The binder covers a mostly helical surface of a bacterial N-(5'-phosphoribosyl)anthranilate isomerase, an enzyme of tryptophan biosynthesis. Two helical stretches and an adjoining loop present a mix of hydrophobic, charged and amide side chains to a 112-residue nanobody. Nothing here was tested at the bench: the structures and all effects on binding are computed predictions.

Target: MVRVKICGITRSEDLQVAVASGAHAVGFVFEPSSPRYVGDRLDLLDMLRSIPPFVVRVAVFGQLRELPEAVWQSVDAIQFIPAGERPSLPLRLRRILTVRLRSEEDIPRALILQGEADALLVDAYHPDKPGGTGEQADWRLARLLREQAQKPIILAGGLNPDNVQEAIRQVMPHAVDVSSGVESAPGKKDHHKIKEFIANVRRFANGS

Starting nanobody: EVQLVESGGGLVQAGGSLRLSCVASGIIIRKNAMAWYRQPPGNERDWVATIFRKTTISADSVKGRFTVSRDNAKNTLYLQMNSLEPEDTATYYCWDLKNKIWGQGTLVTVSS

The predicted pose of the binder on its target:
């Protein structure tokens, strides 16, 4: 069974559709440079507290940073890109470490990082590479990591309703993560795309 | 059944060199990420080096001194240890990440 995370939630109505459609996790972005940043929203705590207990609430970062205590108490997991030195803070929260696979040389590095993680999220998107040519190579690398990893692998980067079944077939991830691929505009979810994305993942997993 | 058997440990003077071997059976190591770990007396196991296909990485504490390699024809993983220091004293273990199998370990003692 492949799990689904809907990331970059900024609006209550988008959250409600993601949850009702069967998302297993939802992500809230705390990177100030992101168009999906929610740290200043007055309704953030209301959204977080409205989420049912069987949907994982993920605080998403580039680099890990401080949040208000009320926010920390209202999330279940943190997702961040590991810096060289890692905070040793005693966290009740599950740790999702974001890795980028540019070449096979990144596989053993990612495998070592899993000792510090509850899951690895593979961001297959490479903004430095022209067009979509890196997308297919990234899935090959993600599959190589998946075959060697001991921790759950979440596949992310460029996923959408049209490509998610092929991505699952090629990578065999434990979960998929989508943000812009189910949006009508940055930070605004397209409710039909959310439903289609989740339905396509569910149909593939049930037919396997 | 998968088995990993380490050998090549022993007593060596500081500054010396030693080559450890890990012979695998029941798997072909060429396809798997393989690693060396070490357990100093009274401490937990620490990662030393990993090889996957043609890529190797090492812990900072051994970088430039230890080299992991393998011989696919002999299905054997190696750890070449140079410029040994007393703090390298440990039991060294071979690890297959995918099959989650440890070897029995081989003791390396570095005397001053």
């Amino acid at each position: 069974m492949v799990r689904v995370k809907i990331c970059g939630i900024t609006r209550s109505e988008d959250l409600q559709v993601a949850v009702a459609s069967g998302a297993h996790a939802v992500g809230f972005v705390f990177e100030p440079s992101s168009p999906r940043y929610v740290g200043d929203r007055l309704d953030l705590l209301d959204m977080l507290r409205s989420i049912p207990p069987f949907v994982v609430r993920v605080a998403v970062f580039g680099q890990l940073r401080e949040l208000p205590e009320a926010v920390w108490q209202s999330v279940d997991a943190i997702q961040f890109i590991p810096a060289g030195e890692r905070p040793s803070l005693p966290l009740r929260l599950r740790r999702i470490l974001t890795v980028r696979l540019r070449s096979e040389e990144d596989i053993p590095r990612a495998l070592i990082l899993q000792g510090e993680a509850d899951a690895l999220l593979v961001d297959a998107y490479h903004p430095d590479k022209p067009g979509g040519t890196g997308e297919q190579a990234d899935w090959r690398l993600a599959r190589l990591l998946r075959e060697q990893a001991q921790k759950p692998i979440i596949l992310a980067g460029g996923l959408n309703p049209d490509n998610v079944q092929e991505a699952i077939r090629q990578v065999m991830p434990h979960a998929v993560d989508v943000s812009s691929g189910v949006e009508s505009a940055p930070g605004k979810k397209d409710h039909h795309k959310i439903k289609e994305f989740i339905a396509n993942v569910r149909r593939f997993a049930n037919g396997s | 059944e998968v088995q990993l058997v380490e050998s090549g440990g022993g007593l060596v003077q500081a500054g010396g060199s030693l080559r450890l071997s890990c012979v695998a059976s029941g798997i072909i190591i060429r396809k798997n990420a393989m690693a060396w770990y070490r357990q100093p007396p009274g401490n937990e196991r620490d990662w030393v080096a990993t090889i996957f296909r043609k890529t190797t990485i090492s812990a900072d504490s051994v970088k430039g001194r230890f080299t992991v390699s393998r011989d696919n024809a002999k299905n054997t993983l190696y750890l070449q240890m140079n410029s040994l220091e007393p703090e390298d004293t440990a039991t060294y273990y071979c690890w297959d990440l995918k099959n989650k199998i440890w070897g029995q370990g081989t003791l390396v003692t570095v005397s001053s």

Numbering is sequential along each chain and follows no antibody scheme. Residues named with numbers above 100 are the target's, and the rest are the binder's. Each candidate is built on the incumbent, the best design so far, and compared with it.

## Candidate 1

Thr55 in CDR2 rests against the target's Glu105 and Pro108, while Trp95 in CDR3 has no lasting target contact. What do Thr55Ala and Trp95Arg do?

The candidate ranks higher and becomes the incumbent. Ala55 keeps both contacts, so a methyl group seems sufficient there, and Arg95 stays off the target. Lys98 gains a backbone hydrogen bond to Gln150, as Leu97 loses its own and its packing on Leu111. The gain cannot be assigned to either mutation.

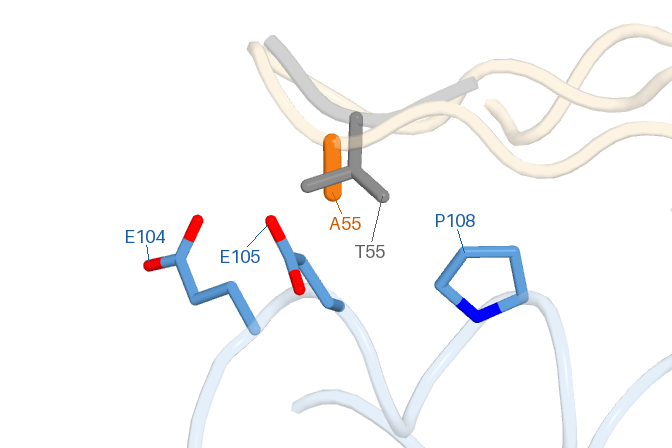
Thr55Ala near Glu104, Glu105 and Pro108, with the old side chain gray, the new one orange and target residues blue. Each close-up shows one of several predicted models, with close polar atoms joined by dashes; the text counts only contacts that most of the models share.

## Candidate 2

In CDR2, Phe52 lies against Ile107, Pro108, Leu144 and Gln148. Arg53 forms a salt bridge with Glu104 and touches Leu144, close to the like-charged Arg140. How do Phe52Arg and Arg53Gly fare alongside Lys98Leu, at the residue bonded to Gln150?

They rank far lower, and no reliable binding mode emerges. Putting a charge on a largely hydrophobic patch while deleting a salt bridge is a plausible cause.

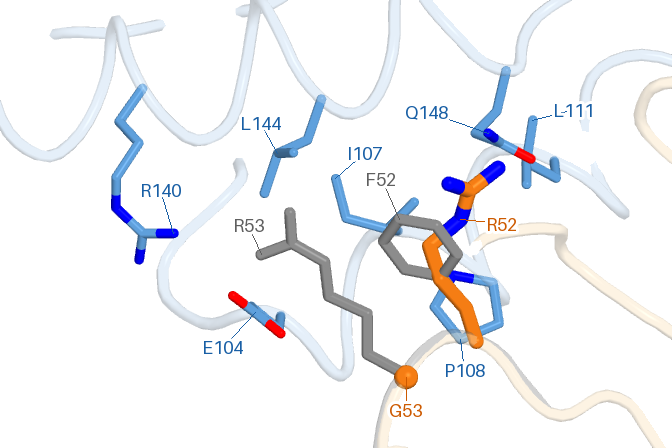
Phe52Arg and Arg53Gly overlaid on the incumbent's pose, near Glu104, Ile107, Pro108 and Leu144.

## Candidate 3

Phe52Tyr adds a hydroxyl to the ring on that patch, Arg53Leu replaces Glu104's partner, and Ile57Glu alters a CDR2 residue touching Pro108 and Arg109. Where does this combination land?

It ranks far below the incumbent, with its placement uncertain. Leucine cannot pair with Glu104, and the hydroxyl may be costly to bury, though neither effect is isolated.

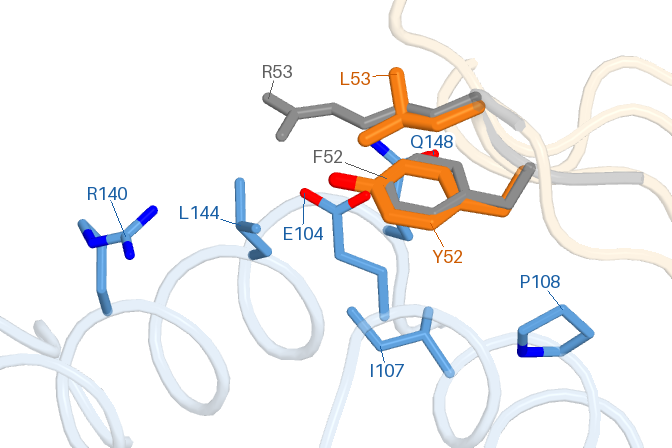
Phe52Tyr and Arg53Leu near Glu104, Ile107, Leu144 and Gln148.

## Candidate 4

Phe52Leu and Arg53Ile make both residues beside Leu144 aliphatic, and Leu97Val shortens a CDR3 residue that only grazes Gln150. What follows?

The ranking is much lower, and the model cannot settle on a pose. Hydrophobicity alone may be no substitute for the ring's broad face and the arginine's charge.

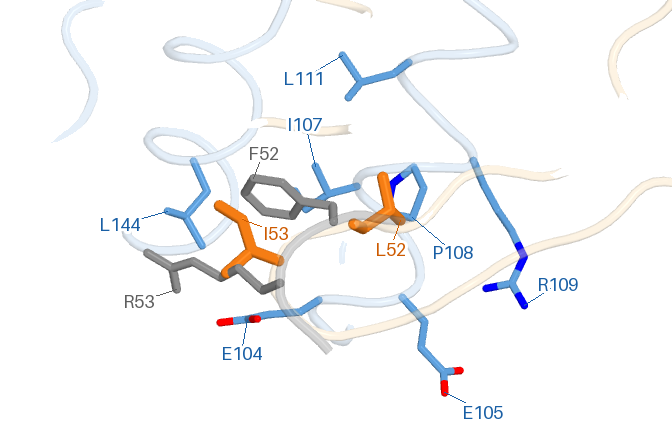
Phe52Leu and Arg53Ile superimposed on the incumbent's pose, near Glu104, Ile107, Pro108 and Leu144.

## Candidate 5

Arg53Lys keeps a positive charge opposite Glu104, and Ile57Pro puts a ring where isoleucine meets Pro108 and Arg109. How does the pair compare?

It ranks lower. Pro57 retains both contacts, but Lys53 only brushes Glu104 and Leu144, and the salt bridge is gone. Arginine's reach and broad guanidinium group probably matter, although proline could also strain the backbone.

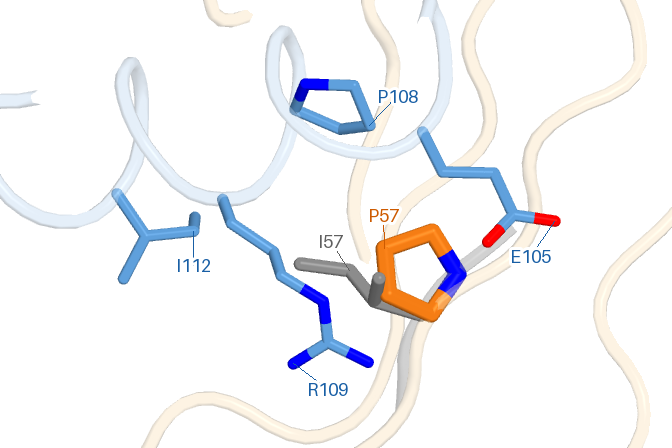
Ile57Pro beside Pro108, Arg109 and Ile112.

## Candidate 6

Asn32 in CDR1 hardly touches Gln148, and Thr50 in CDR2 sits against Pro108. What happens with Asn32His and Thr50Tyr?

This candidate ranks far lower. His32 remains marginal, while Tyr50 touches Pro108 and adds Ile112. Ala55 loses Pro108, suggesting that the bulky ring disturbs how CDR2 sits on the helix.

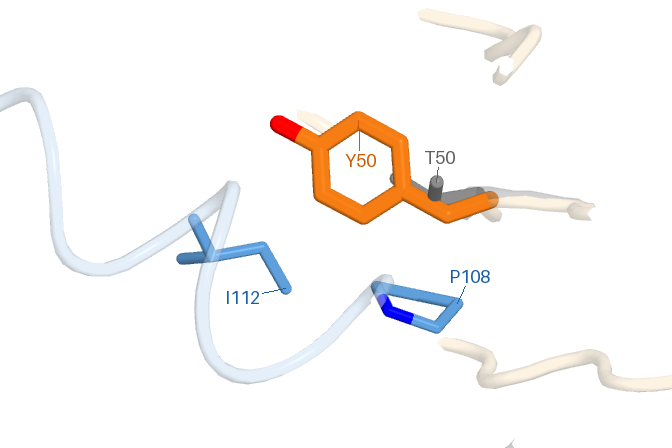
Thr50Tyr next to Pro108 and Ile112.

## Candidate 7

Ile57Ser shrinks the side chain on Pro108 and Arg109. Leu97Ile and Lys98Thr change the residues that respectively graze and hydrogen-bond to Gln150. What is the result?

A much lower ranking results, without a dependable pose. Serine may give up packing with nothing in return, and two adjacent β-branched residues could reshape CDR3, but these explanations are tentative.

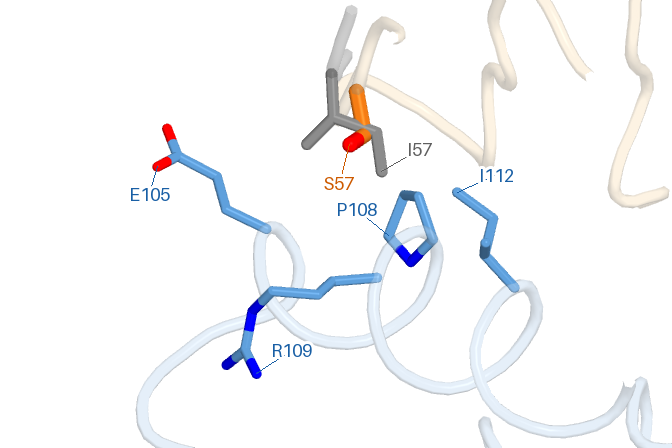
Ile57Ser near Pro108, Arg109 and Ile112.

## Candidate 8

Ala33 in CDR1 makes a backbone hydrogen bond to Gln148. Lys98 makes one to Gln150, which Lys100 also touches. How do Ala33Leu, Lys98Arg and Lys100Arg perform?

The trio ranks far lower and cannot be placed with confidence. Both arginines preserve charge, so one suspect is Leu33, whose bulk may keep the backbone away from Gln148.

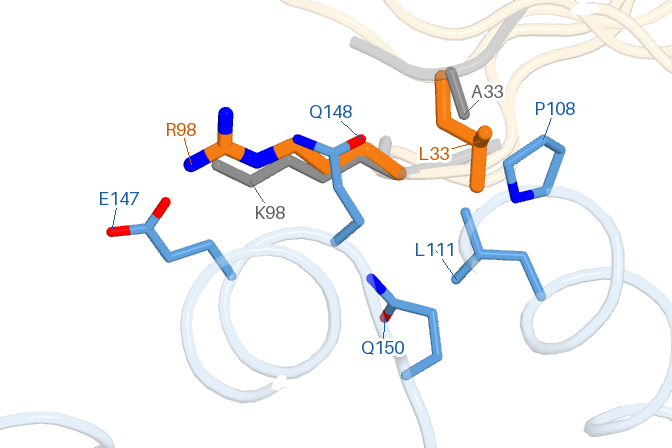
Lys98Arg and Ala33Leu laid over the incumbent's pose, near Leu111, Glu147, Gln148 and Gln150.

## Candidate 9

Thr50, Ala55 and Ile57 all touch Pro108, with Ala55 also meeting Glu105 and Ile57 meeting Arg109. What comes of Thr50Asp, Ala55Ile and Ile57Val?

Together they rank far lower, leaving the pose unresolved. A carboxylate against the nonpolar proline ring may be unfavorable, and isoleucine may crowd position 55.

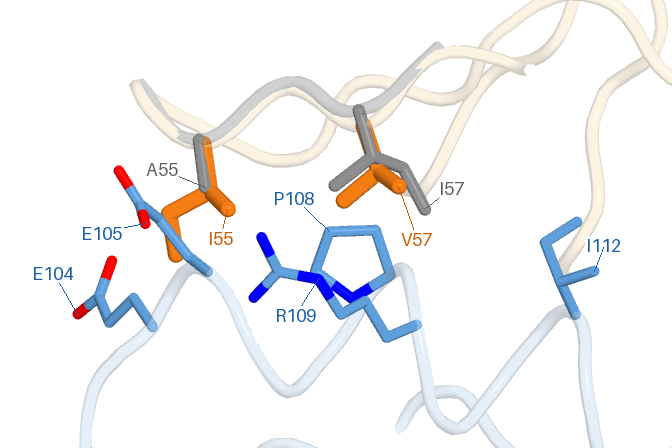
Ala55Ile and Ile57Val overlaid on the incumbent's pose, near Glu105, Pro108 and Arg109.

## Candidate 10

Lys31Leu changes a CDR1 residue with a backbone hydrogen bond to Gln148. Ile57Asp brings a charge to the contact with Pro108 and Arg109, and Leu97Ile reshapes the side chain skimming Gln150. Where does this set rank?

It ranks higher, and all three mutations carry forward. Asp57 forms a salt bridge with Arg109, Leu31 keeps the backbone bond, and Ile97 gains one to Gln150. Framework residue Trp47 now meets Arg109, although Lys63 brings a like charge near it and Phe52 loses Pro108. The new charge pair is a likely contributor, but it is not tested alone.

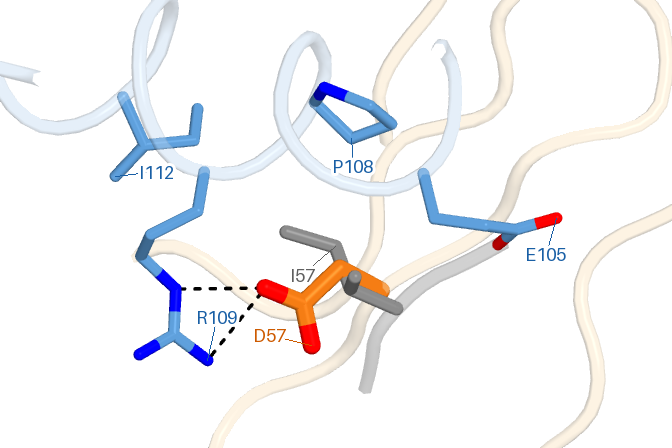
Ile57Asp beside Pro108, Arg109 and Ile112.

## Candidate 11

Ser58 in CDR2 makes only slight contact with Arg109, and Lys98 now lies against Gln148. What do Ser58Thr and Lys98Leu bring?

The pair ranks far lower. Thr58 has no persistent contact, yet Leu98 still touches Gln148 and makes a backbone bond to Gln150, and Lys63 is no longer near Arg109. These contacts do not explain so large a drop.

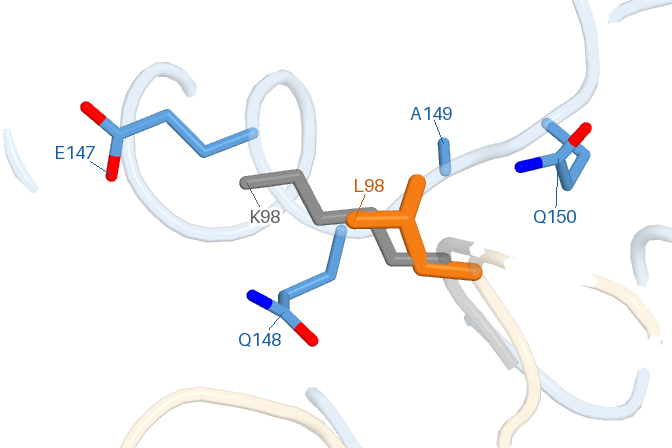
Lys98Leu near Glu147, Gln148 and Gln150.

## Candidate 12

Ser58Tyr enlarges the residue grazing Arg109, while Lys100Asn puts a neutral amide in place of the CDR3 lysine on Gln150. How does this candidate do?

It ranks higher and takes over as incumbent. Tyr58 makes a backbone hydrogen bond to Arg109, and Asn100 maintains the Gln150 contact. A second polar link to Arg109 may help, as might shedding a positive charge, but their shares are unknown.

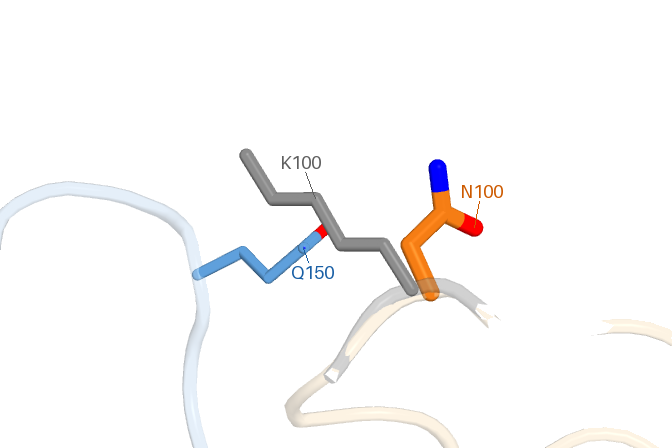
Lys100Asn beside Gln150.

## Candidate 13

Phe52 now contacts Ile107, Leu144 and Gln148, and Tyr58 is bonded to Arg109. What is the effect of Phe52Tyr with Tyr58Ile?

The design ranks far lower and adopts a different pose. Tyr52 lands on Ile112, Gln114 and Gly115, while Ile58 has no stable contact. A hydroxyl unsuited to the original patch, the lost Arg109 bond, or both could underlie the move.

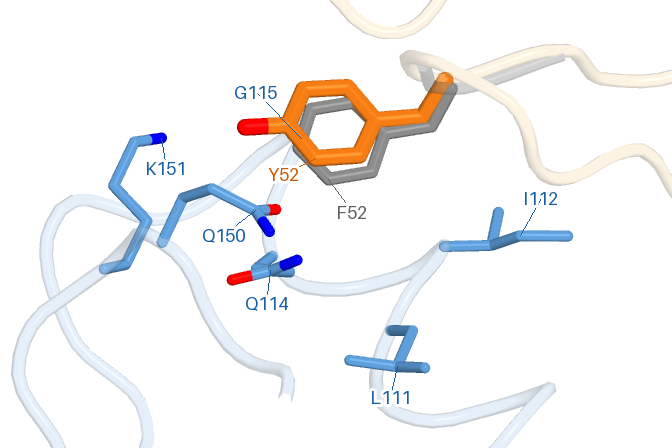
Phe52Tyr with the old binder laid onto the new pose, near Ile112, Gln114 and Gly115.

## Candidate 14

Ala33Thr adds a branch at a residue whose backbone bonds to Gln148. Asn99Asp charges a CDR3 residue that scarcely reaches Gln150. Where does the pair end up?

It ranks far beneath the incumbent, and no convincing pose is found. As with Leu33, a larger side chain may crowd the approach to Gln148, though Asp99 could also be responsible.

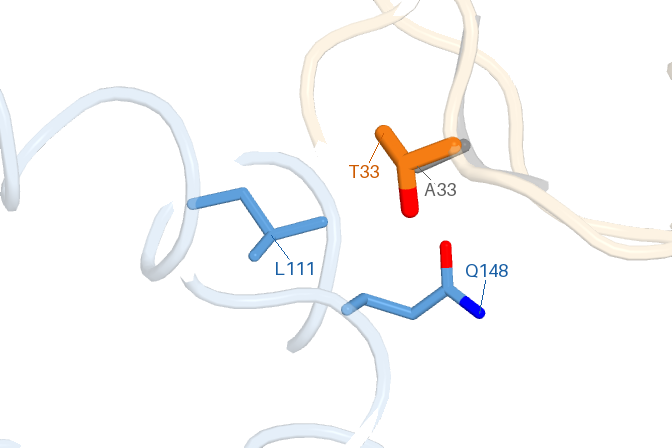
Ala33Thr superimposed on the incumbent's pose, near Leu111 and Gln148.

## Candidate 15

Thr50Gln lengthens the residue on Pro108. Arg53Gly removes the side chain that pairs with Glu104, touches Leu144 and lies near Arg140. What does the model predict?

It ranks the candidate far lower and gives no trustworthy placement. Any relief from repulsion by Arg140 seems outweighed by the lost salt bridge and packing, or by a poor fit of glutamine.

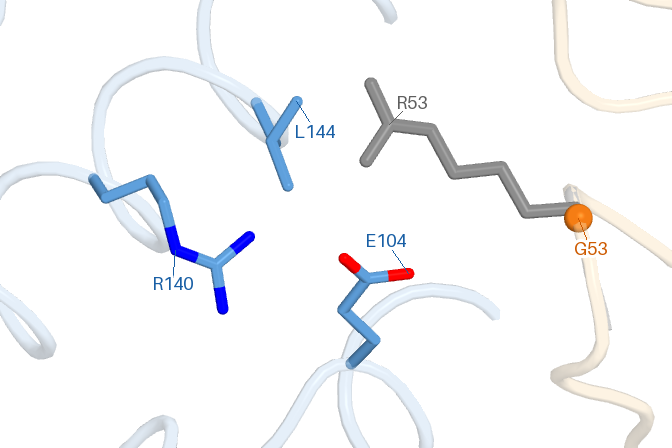
Arg53Gly laid over the incumbent's pose, near Glu104, Arg140 and Leu144.

## Candidate 16

In CDR3, Ile97 now packs against Leu111, Asn99 brushes Gln150, and Asn100 rests on it. How do Ile97Val, Asn99Lys and Asn100Gln compare?

They rank lower. Val97 only skims Leu111, Gln114 and Gln148, Lys99 has no regular contact, and Gln100 stays on Gln150. Lys98 gains packing on Glu147 and a hydrogen bond to its backbone, but Tyr58 loses its bond to Arg109. That loss and looser packing at 97 may account for the decline.

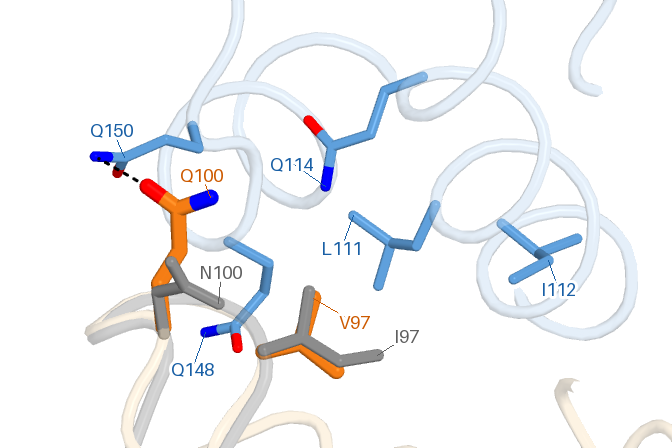
Ile97Val and Asn100Gln near Leu111, Gln114, Gln148 and Gln150.

## What this surface asks of a binder

Candidate 12 is the best design overall, ranking far higher than the start, with a confidently predicted interface. It carries Lys31Leu, Thr55Ala, Ile57Asp, Ser58Tyr, Trp95Arg, Leu97Ile and Lys100Asn.

Final nanobody: EVQLVESGGGLVQAGGSLRLSCVASGIIIRLNAMAWYRQPPGNERDWVATIFRKATDYADSVKGRFTVSRDNAKNTLYLQMNSLEPEDTATYYCRDIKNNIWGQGTLVTVSS

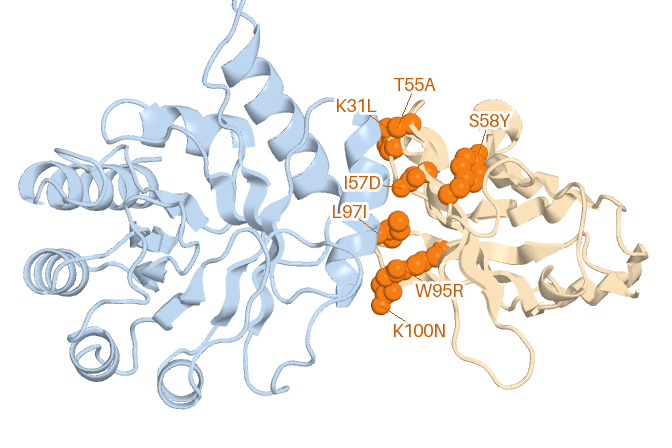
The final complex, with the target pale blue, the binder pale orange and side chains that differ from the start as orange spheres.

Because mutations always come in groups, each preference is an inference. The predictions favor a CDR2 with Phe52 on the target's Ile107, Leu144 and Gln148, and Arg53 paired with Glu104. Every candidate that changes either ranks lower. Around Pro108 they favor compact, uncharged side chains, Thr50 and Ala55. The target's Arg109 is best met by the short acidic Asp57, a backbone bond from Tyr58, and packing from Trp47, which also covers Ile112.

On the other helix and the loop, the favored design uses backbone hydrogen bonds from Leu31 and Ala33 to Gln148 and from Lys98 to Gln150. Hydrophobic Ile97 covers Leu111, and neutral Asn100 suffices against Gln150.

The predictions argue against enlarging Ala33, putting bulk or charge at 50, and replacing Phe52, Arg53 or Lys98. Even tyrosine at 52 and lysine at 53, conservative as they look, appear only in lower-ranking designs.